User: How can a nanobody grip a helical surface where leucines and phenylalanines lie among charged and polar side chains? My target is the biofilm development protein YmgB/AriR.

Target sequence: MGIPGQALQNTHETLSQIIGKGIMELHRQGVDIQLGNLLAYLTGEQEKESDEARRFFIDLAIGLLSI

Starting nanobody: DVQLVESGGGLVQPGGSLRLSCAASGFTFSIYQMGWFRQAPGKEREFIGSIYVGDGSTFYAVSEKGRFTISRDNSKNTLYLQMNSLRPEDTAVYYCAAATSDDDGKLSAYWGQGTLVTVSS

Model: It has to cover oily groups without crowding them or stranding a charge away from water. All structures and binding outcomes here are computed rather than measured. Numbering runs sequentially along each chain, not by an antibody scheme. Every mutation is in the binder and is compared with the baseline, the best design so far.

User: A109 in CDR3 rests against target A53. Does A109L sacrifice binding strength?

Model: No, predicted strength improves, and this mutant becomes the baseline. Leucine keeps target A53 and also reaches E52 and F56. The longer side chain probably covers nonpolar surface that alanine leaves open, though contacts shift elsewhere too.

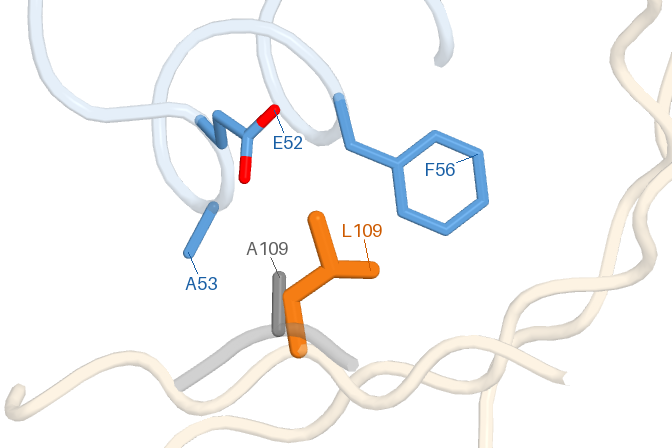
A109L beside target E52, A53 and F56, with the old side chain gray, the new one orange and target residues blue. Here and below, any dashes link polar atoms that lie close in one sampled model; the text counts only contacts that most of the models share.

User: A99, also in CDR3, lies against target F56 and F57. Does A99W gain or lose affinity?

Model: It loses a great deal of predicted affinity, so alanine stays. No reliable bound arrangement emerges, leaving no new contacts to interpret. Tryptophan may simply be too large for the space beside the target's rings.

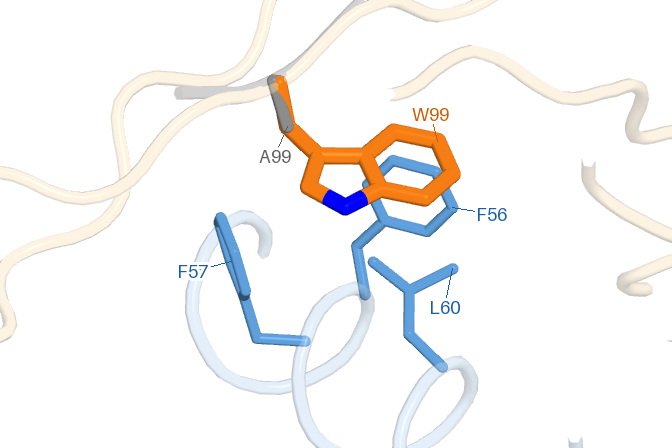
A99W laid onto the earlier design's pose, with target F56, F57 and L60.

User: Y52 in CDR2 contacts target L64. Is the Y52H mutant a weaker or stronger partner?

Model: Weaker, the predictions suggest, so tyrosine stays. Histidine loses target L64 and only grazes L15. Its smaller, more polar ring seems a poorer match for these leucines.

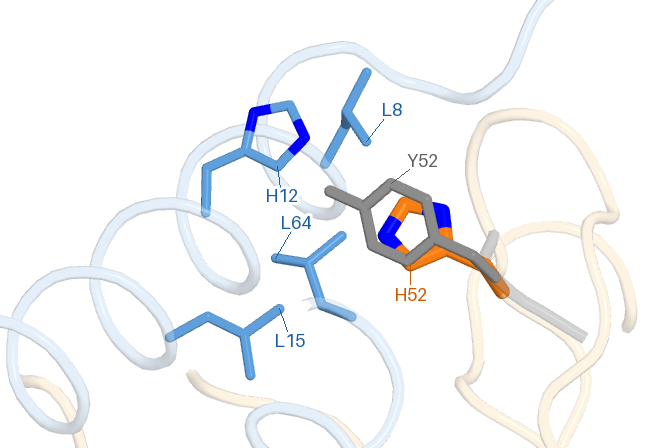
Y52H near target L8, H12, L15 and L64.

User: F59 in CDR2 meets target L60, G63 and L64. How does F59I alter recognition?

Model: Modelled recognition improves greatly, and F59I joins A109L in the baseline. Isoleucine keeps target G63 and L64 but gives up L60. A compact branched side chain may sit better against the helix at a glycine, but the contacts alone do not explain so large a gain.

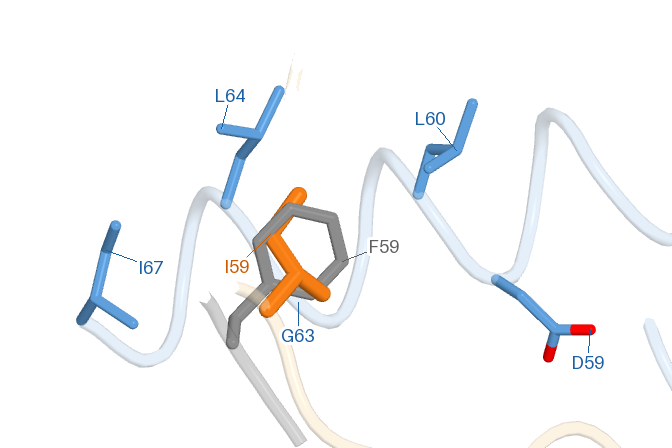
F59I alongside target D59, L60, G63, L64 and I67.

User: Binder Y52 now touches target L15 and L64. Is binding impaired by Y52E?

Model: Yes, it is predicted to be impaired, and the mutation is dropped. Glutamate leaves both leucines and merely brushes target H12. A charged carboxylate is probably a poor substitute for a ring on this oily patch.

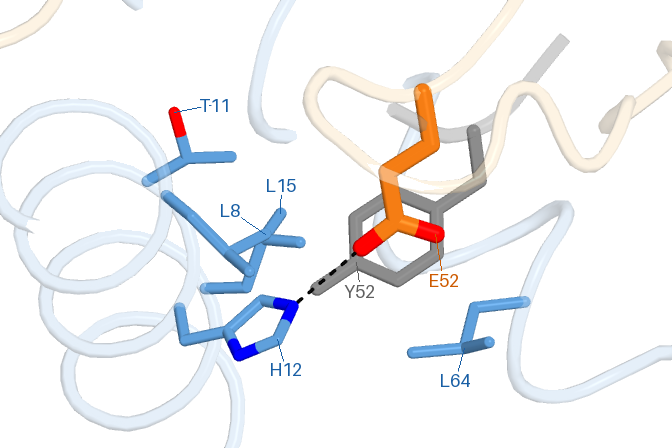
Y52E with target L8, T11, H12, L15 and L64.

User: I31 in CDR1 sits against target A7 and L8. Does I31V improve binding over the baseline?

Model: No, computed binding is on a par, and isoleucine remains. Valine holds both contacts and adds target P4, so a slightly shorter hydrophobic side chain apparently does the same job.

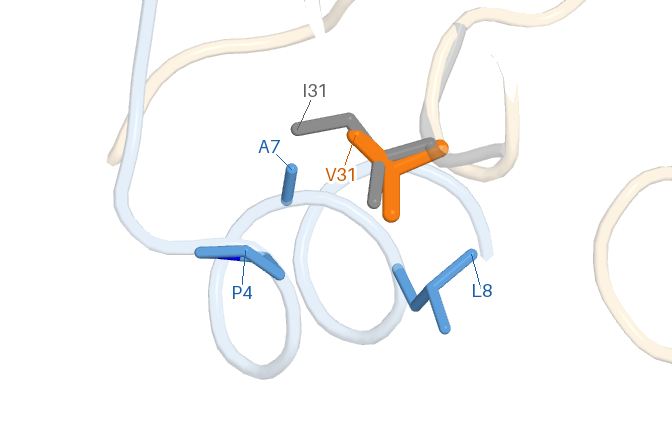
I31V beside target P4, A7 and L8.

User: Binder L109 spans target E52, A53 and F56. Does reverting it with L109A sacrifice strength?

Model: Yes, predicted strength is sacrificed, so leucine is kept. Alanine again reaches only target A53. This supports the idea that leucine's reach matters, even with F59I present.

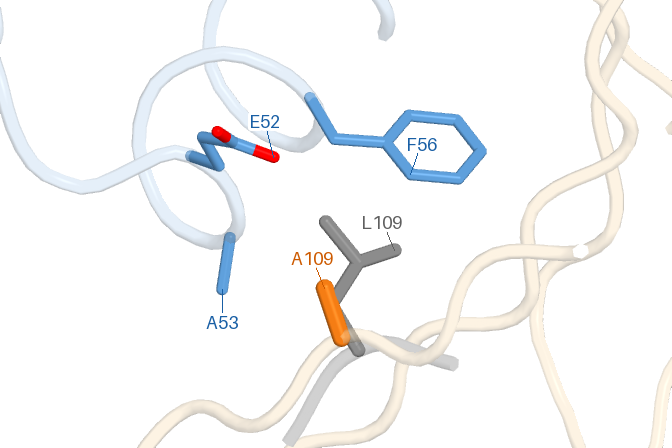
L109A next to target E52, A53 and F56.

User: D103 in CDR3 touches target Q6 and hydrogen-bonds to N10. Explain whether D103N gains or loses affinity.

Model: Neither; expected affinity is conserved, and aspartate stays. Asparagine still lies against target Q6 and hydrogen-bonds to both Q6 and N10. These partners are neutral amides, which may be why the negative charge is dispensable.

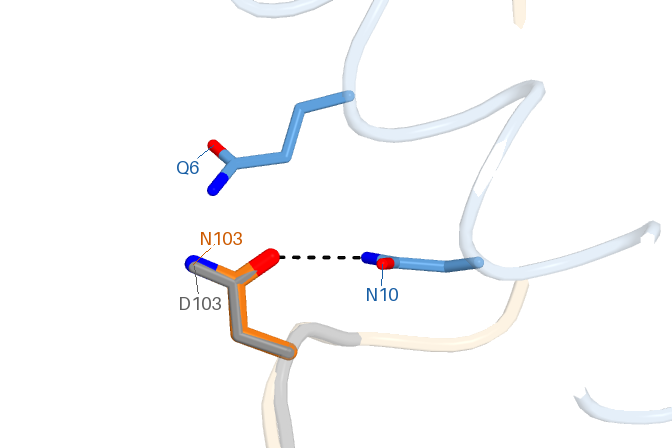
D103N with target Q6 and N10.

User: Back to binder L109, on target E52, A53 and F56. Is L109Q a weaker or stronger partner?

Model: Weaker, by prediction, so the baseline holds. Glutamine touches target A53 and F56 and hydrogen-bonds to the A53 backbone, but loses E52. The new bond probably fails to repay the cost of taking an amide out of water.

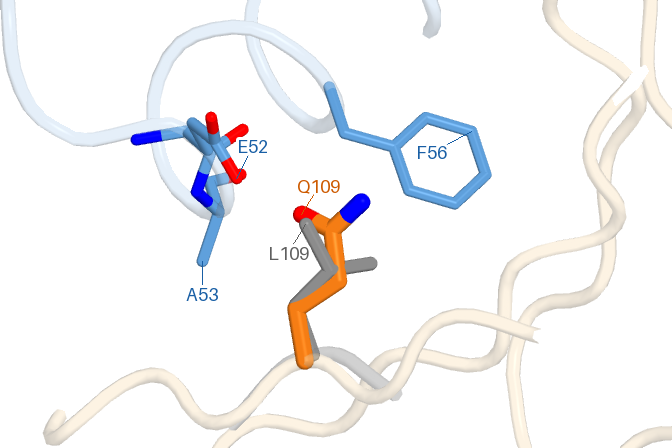
L109Q beside target E52, A53 and F56.

User: Q33 in CDR1 lies across target F56 and L60. How does Q33S alter recognition?

Model: Predicted recognition worsens sharply, and glutamine is retained. Serine hardly reaches either residue. Although glutamine is polar, its length seems to fill space over this hydrophobic patch, where serine would leave a gap.

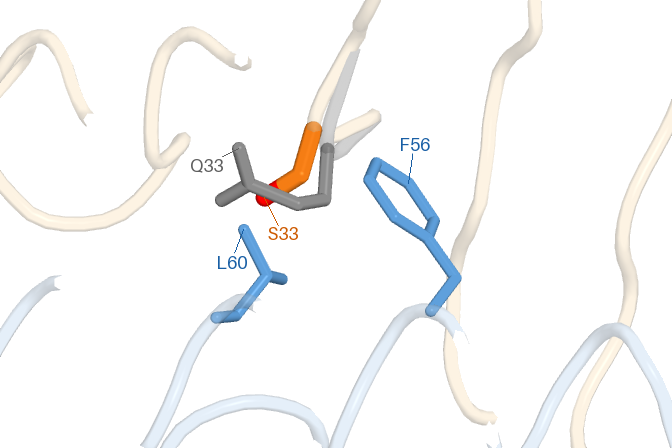
Q33S near target F56 and L60.

User: S50 in CDR2 only skims the same target pair, F56 and L60. Is binding impaired by S50D?

Model: Yes, modelled binding is severely impaired, so serine stays. Aspartate also just skims them, while binder F47 loses its contacts with target F56 and D59. A likely cause is a negative charge confined beside hydrophobic residues, perhaps also repelled by target D59.

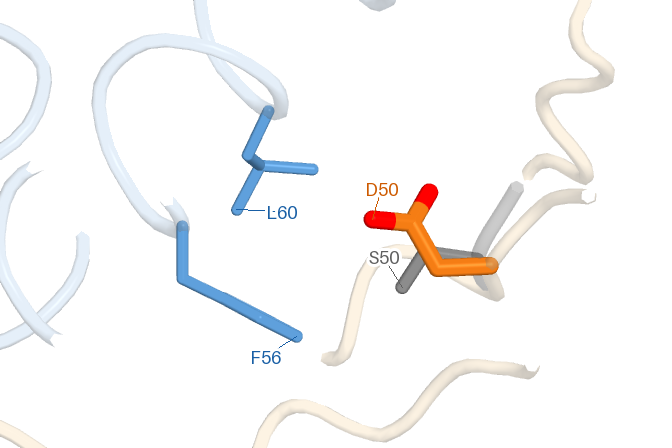
S50D with target F56 and L60.

User: With F59I in place, binder Y52 rests on target L15 and L64. Does Y52H improve binding in this setting?

Model: No, computed binding declines again, and tyrosine remains. Histidine keeps target L64 this time but loses L15. The smaller ring apparently cannot span both leucines.

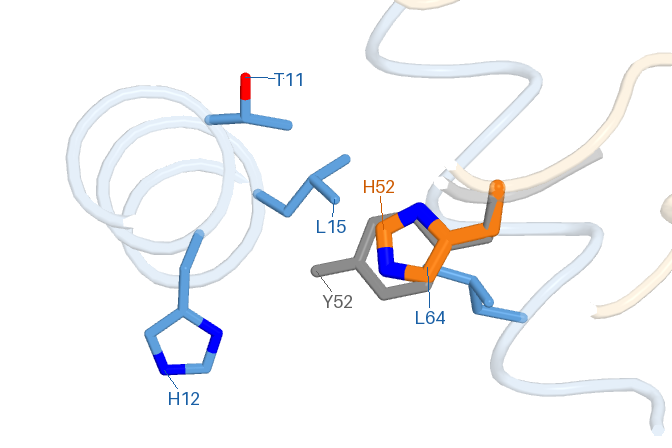
Y52H among target T11, H12, L15 and L64.

User: D102 in CDR3 hydrogen-bonds through its backbone to target N10. Does D102Q sacrifice strength?

Model: No, predicted strength is preserved, and the baseline is unchanged. The bond disappears and glutamine makes only glancing contact with target N10. Neither that bond nor the charge appears essential.

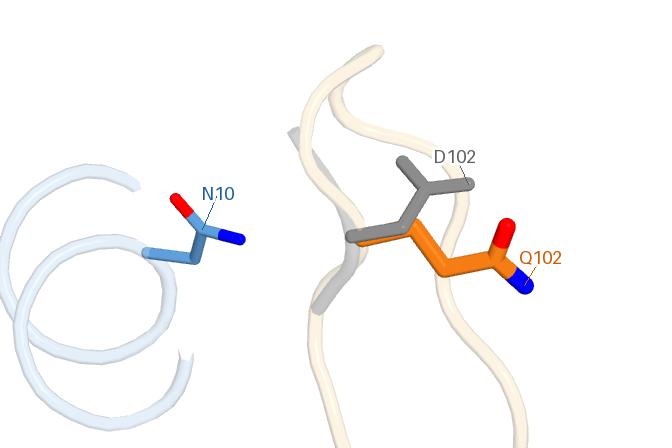
D102Q beside target N10.

User: S101 in CDR3 touches target N10, bonds to it through the backbone, and hydrogen-bonds to target T14. Does S101I gain or lose affinity?

Model: It is expected to lose affinity, so serine is kept. Isoleucine still touches target N10 but makes neither bond, and binder D102 and D103 lose their bonds to N10 too. A branched side chain without a hydroxyl probably unsettles this polar network.

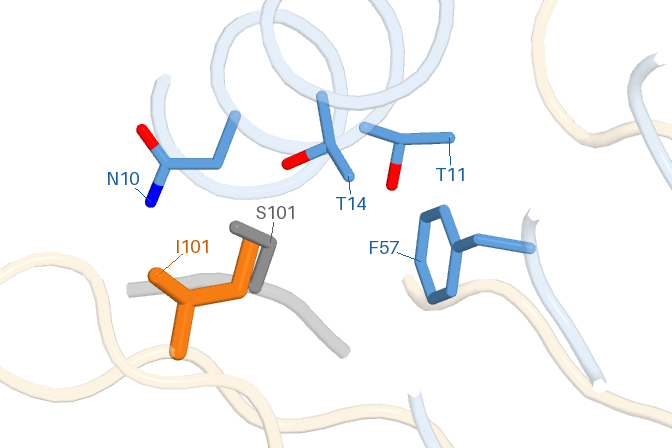
S101I near target N10, T11, T14 and F57.

User: Starting again from that serine, bonded to target N10 and T14, is S101Y a weaker or stronger partner?

Model: Apparently neither, as modelled, so serine stays. Tyrosine touches target N10 and trades the old bonds for hydrogen bonds to the side chain and backbone of target T11, plus a backbone-to-backbone bond with target G2. Binder D103 keeps its bond to target N10. The new polar contacts may offset those lost.

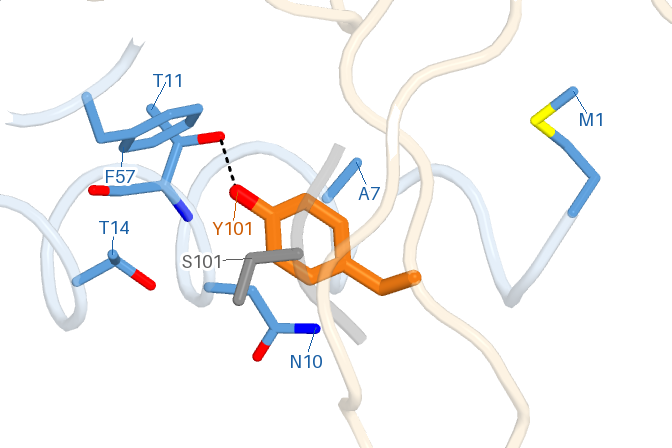
S101Y with target M1, A7, N10, T11, T14 and F57.

User: Binder Y52 still bridges target L15 and L64. How does Y52W alter recognition?

Model: Computed recognition worsens, and the mutation is set aside. Tryptophan keeps both leucines and adds target T11 and H12, so its own contacts do not explain the decline. Its bulk may shift the binder, since I31 loses target L8 and binder D103 loses target Q6.

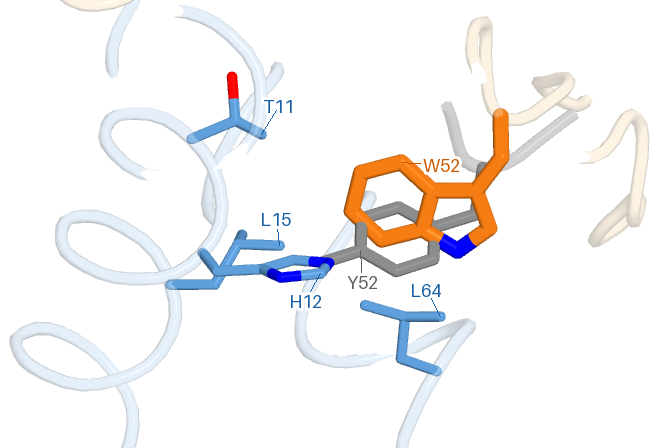
Y52W alongside target T11, H12, L15 and L64.

User: S30 in CDR1 just brushes target L8. Is binding impaired by S30T?

Model: No, it is predicted to be preserved, and serine remains. Threonine makes no lasting contact with the target, which suggests that this edge position contributes little.

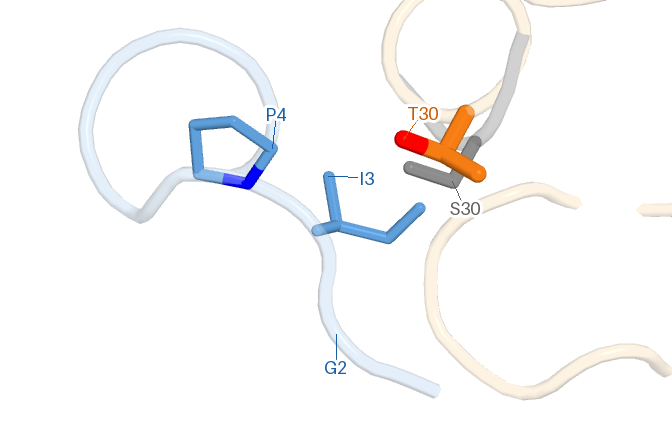
S30T with target G2, I3 and P4.

User: Which design is best overall?

Model: The one carrying A109L and F59I. It is predicted to bind far better than the start, with a confidently modelled interface.

Final sequence: DVQLVESGGGLVQPGGSLRLSCAASGFTFSIYQMGWFRQAPGKEREFIGSIYVGDGSTIYAVSEKGRFTISRDNSKNTLYLQMNSLRPEDTAVYYCAAATSDDDGKLSLYWGQGTLVTVSS

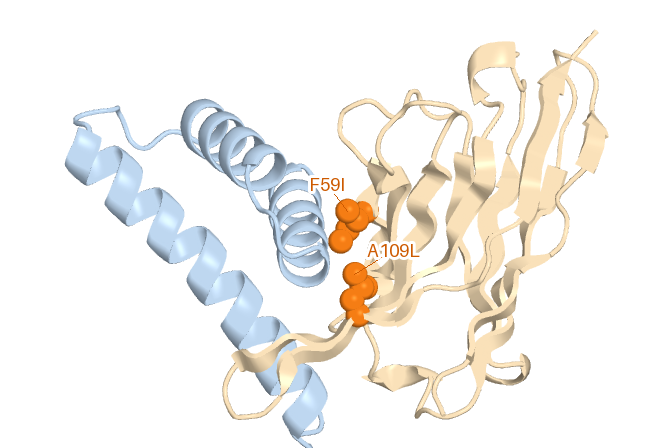
The whole final complex, with the target pale blue, the binder pale orange and the side chains from A109L and F59I as orange spheres.

User: What does this target want from a binder?

Model: The predictions favor closely fitted cover for the target helix running from E52 to L64. On the binder, that means leucine at 109 to reach target E52, A53 and F56, and isoleucine over phenylalanine at 59, against target G63 and L64. Around target F56, they favor the binder's small A99, long Q33 and uncharged S50, with framework F37 and F47 and CDR3 L107 adding contacts whose importance is untested. Tyrosine at binder 52, bridging target L15 and L64, outperforms every replacement tried.

Toward target Q6, N10, T11 and T14, they favor hydrogen-bonding side chains: serine or tyrosine at binder 101, and aspartate or asparagine at 103. Binder positions 30, 31 and 102 tolerate the modest changes tried. The predictions argue against alanine or glutamine at 109 and isoleucine at 101, and most strongly against great bulk at 99, a short side chain at 33 and a negative charge at 50.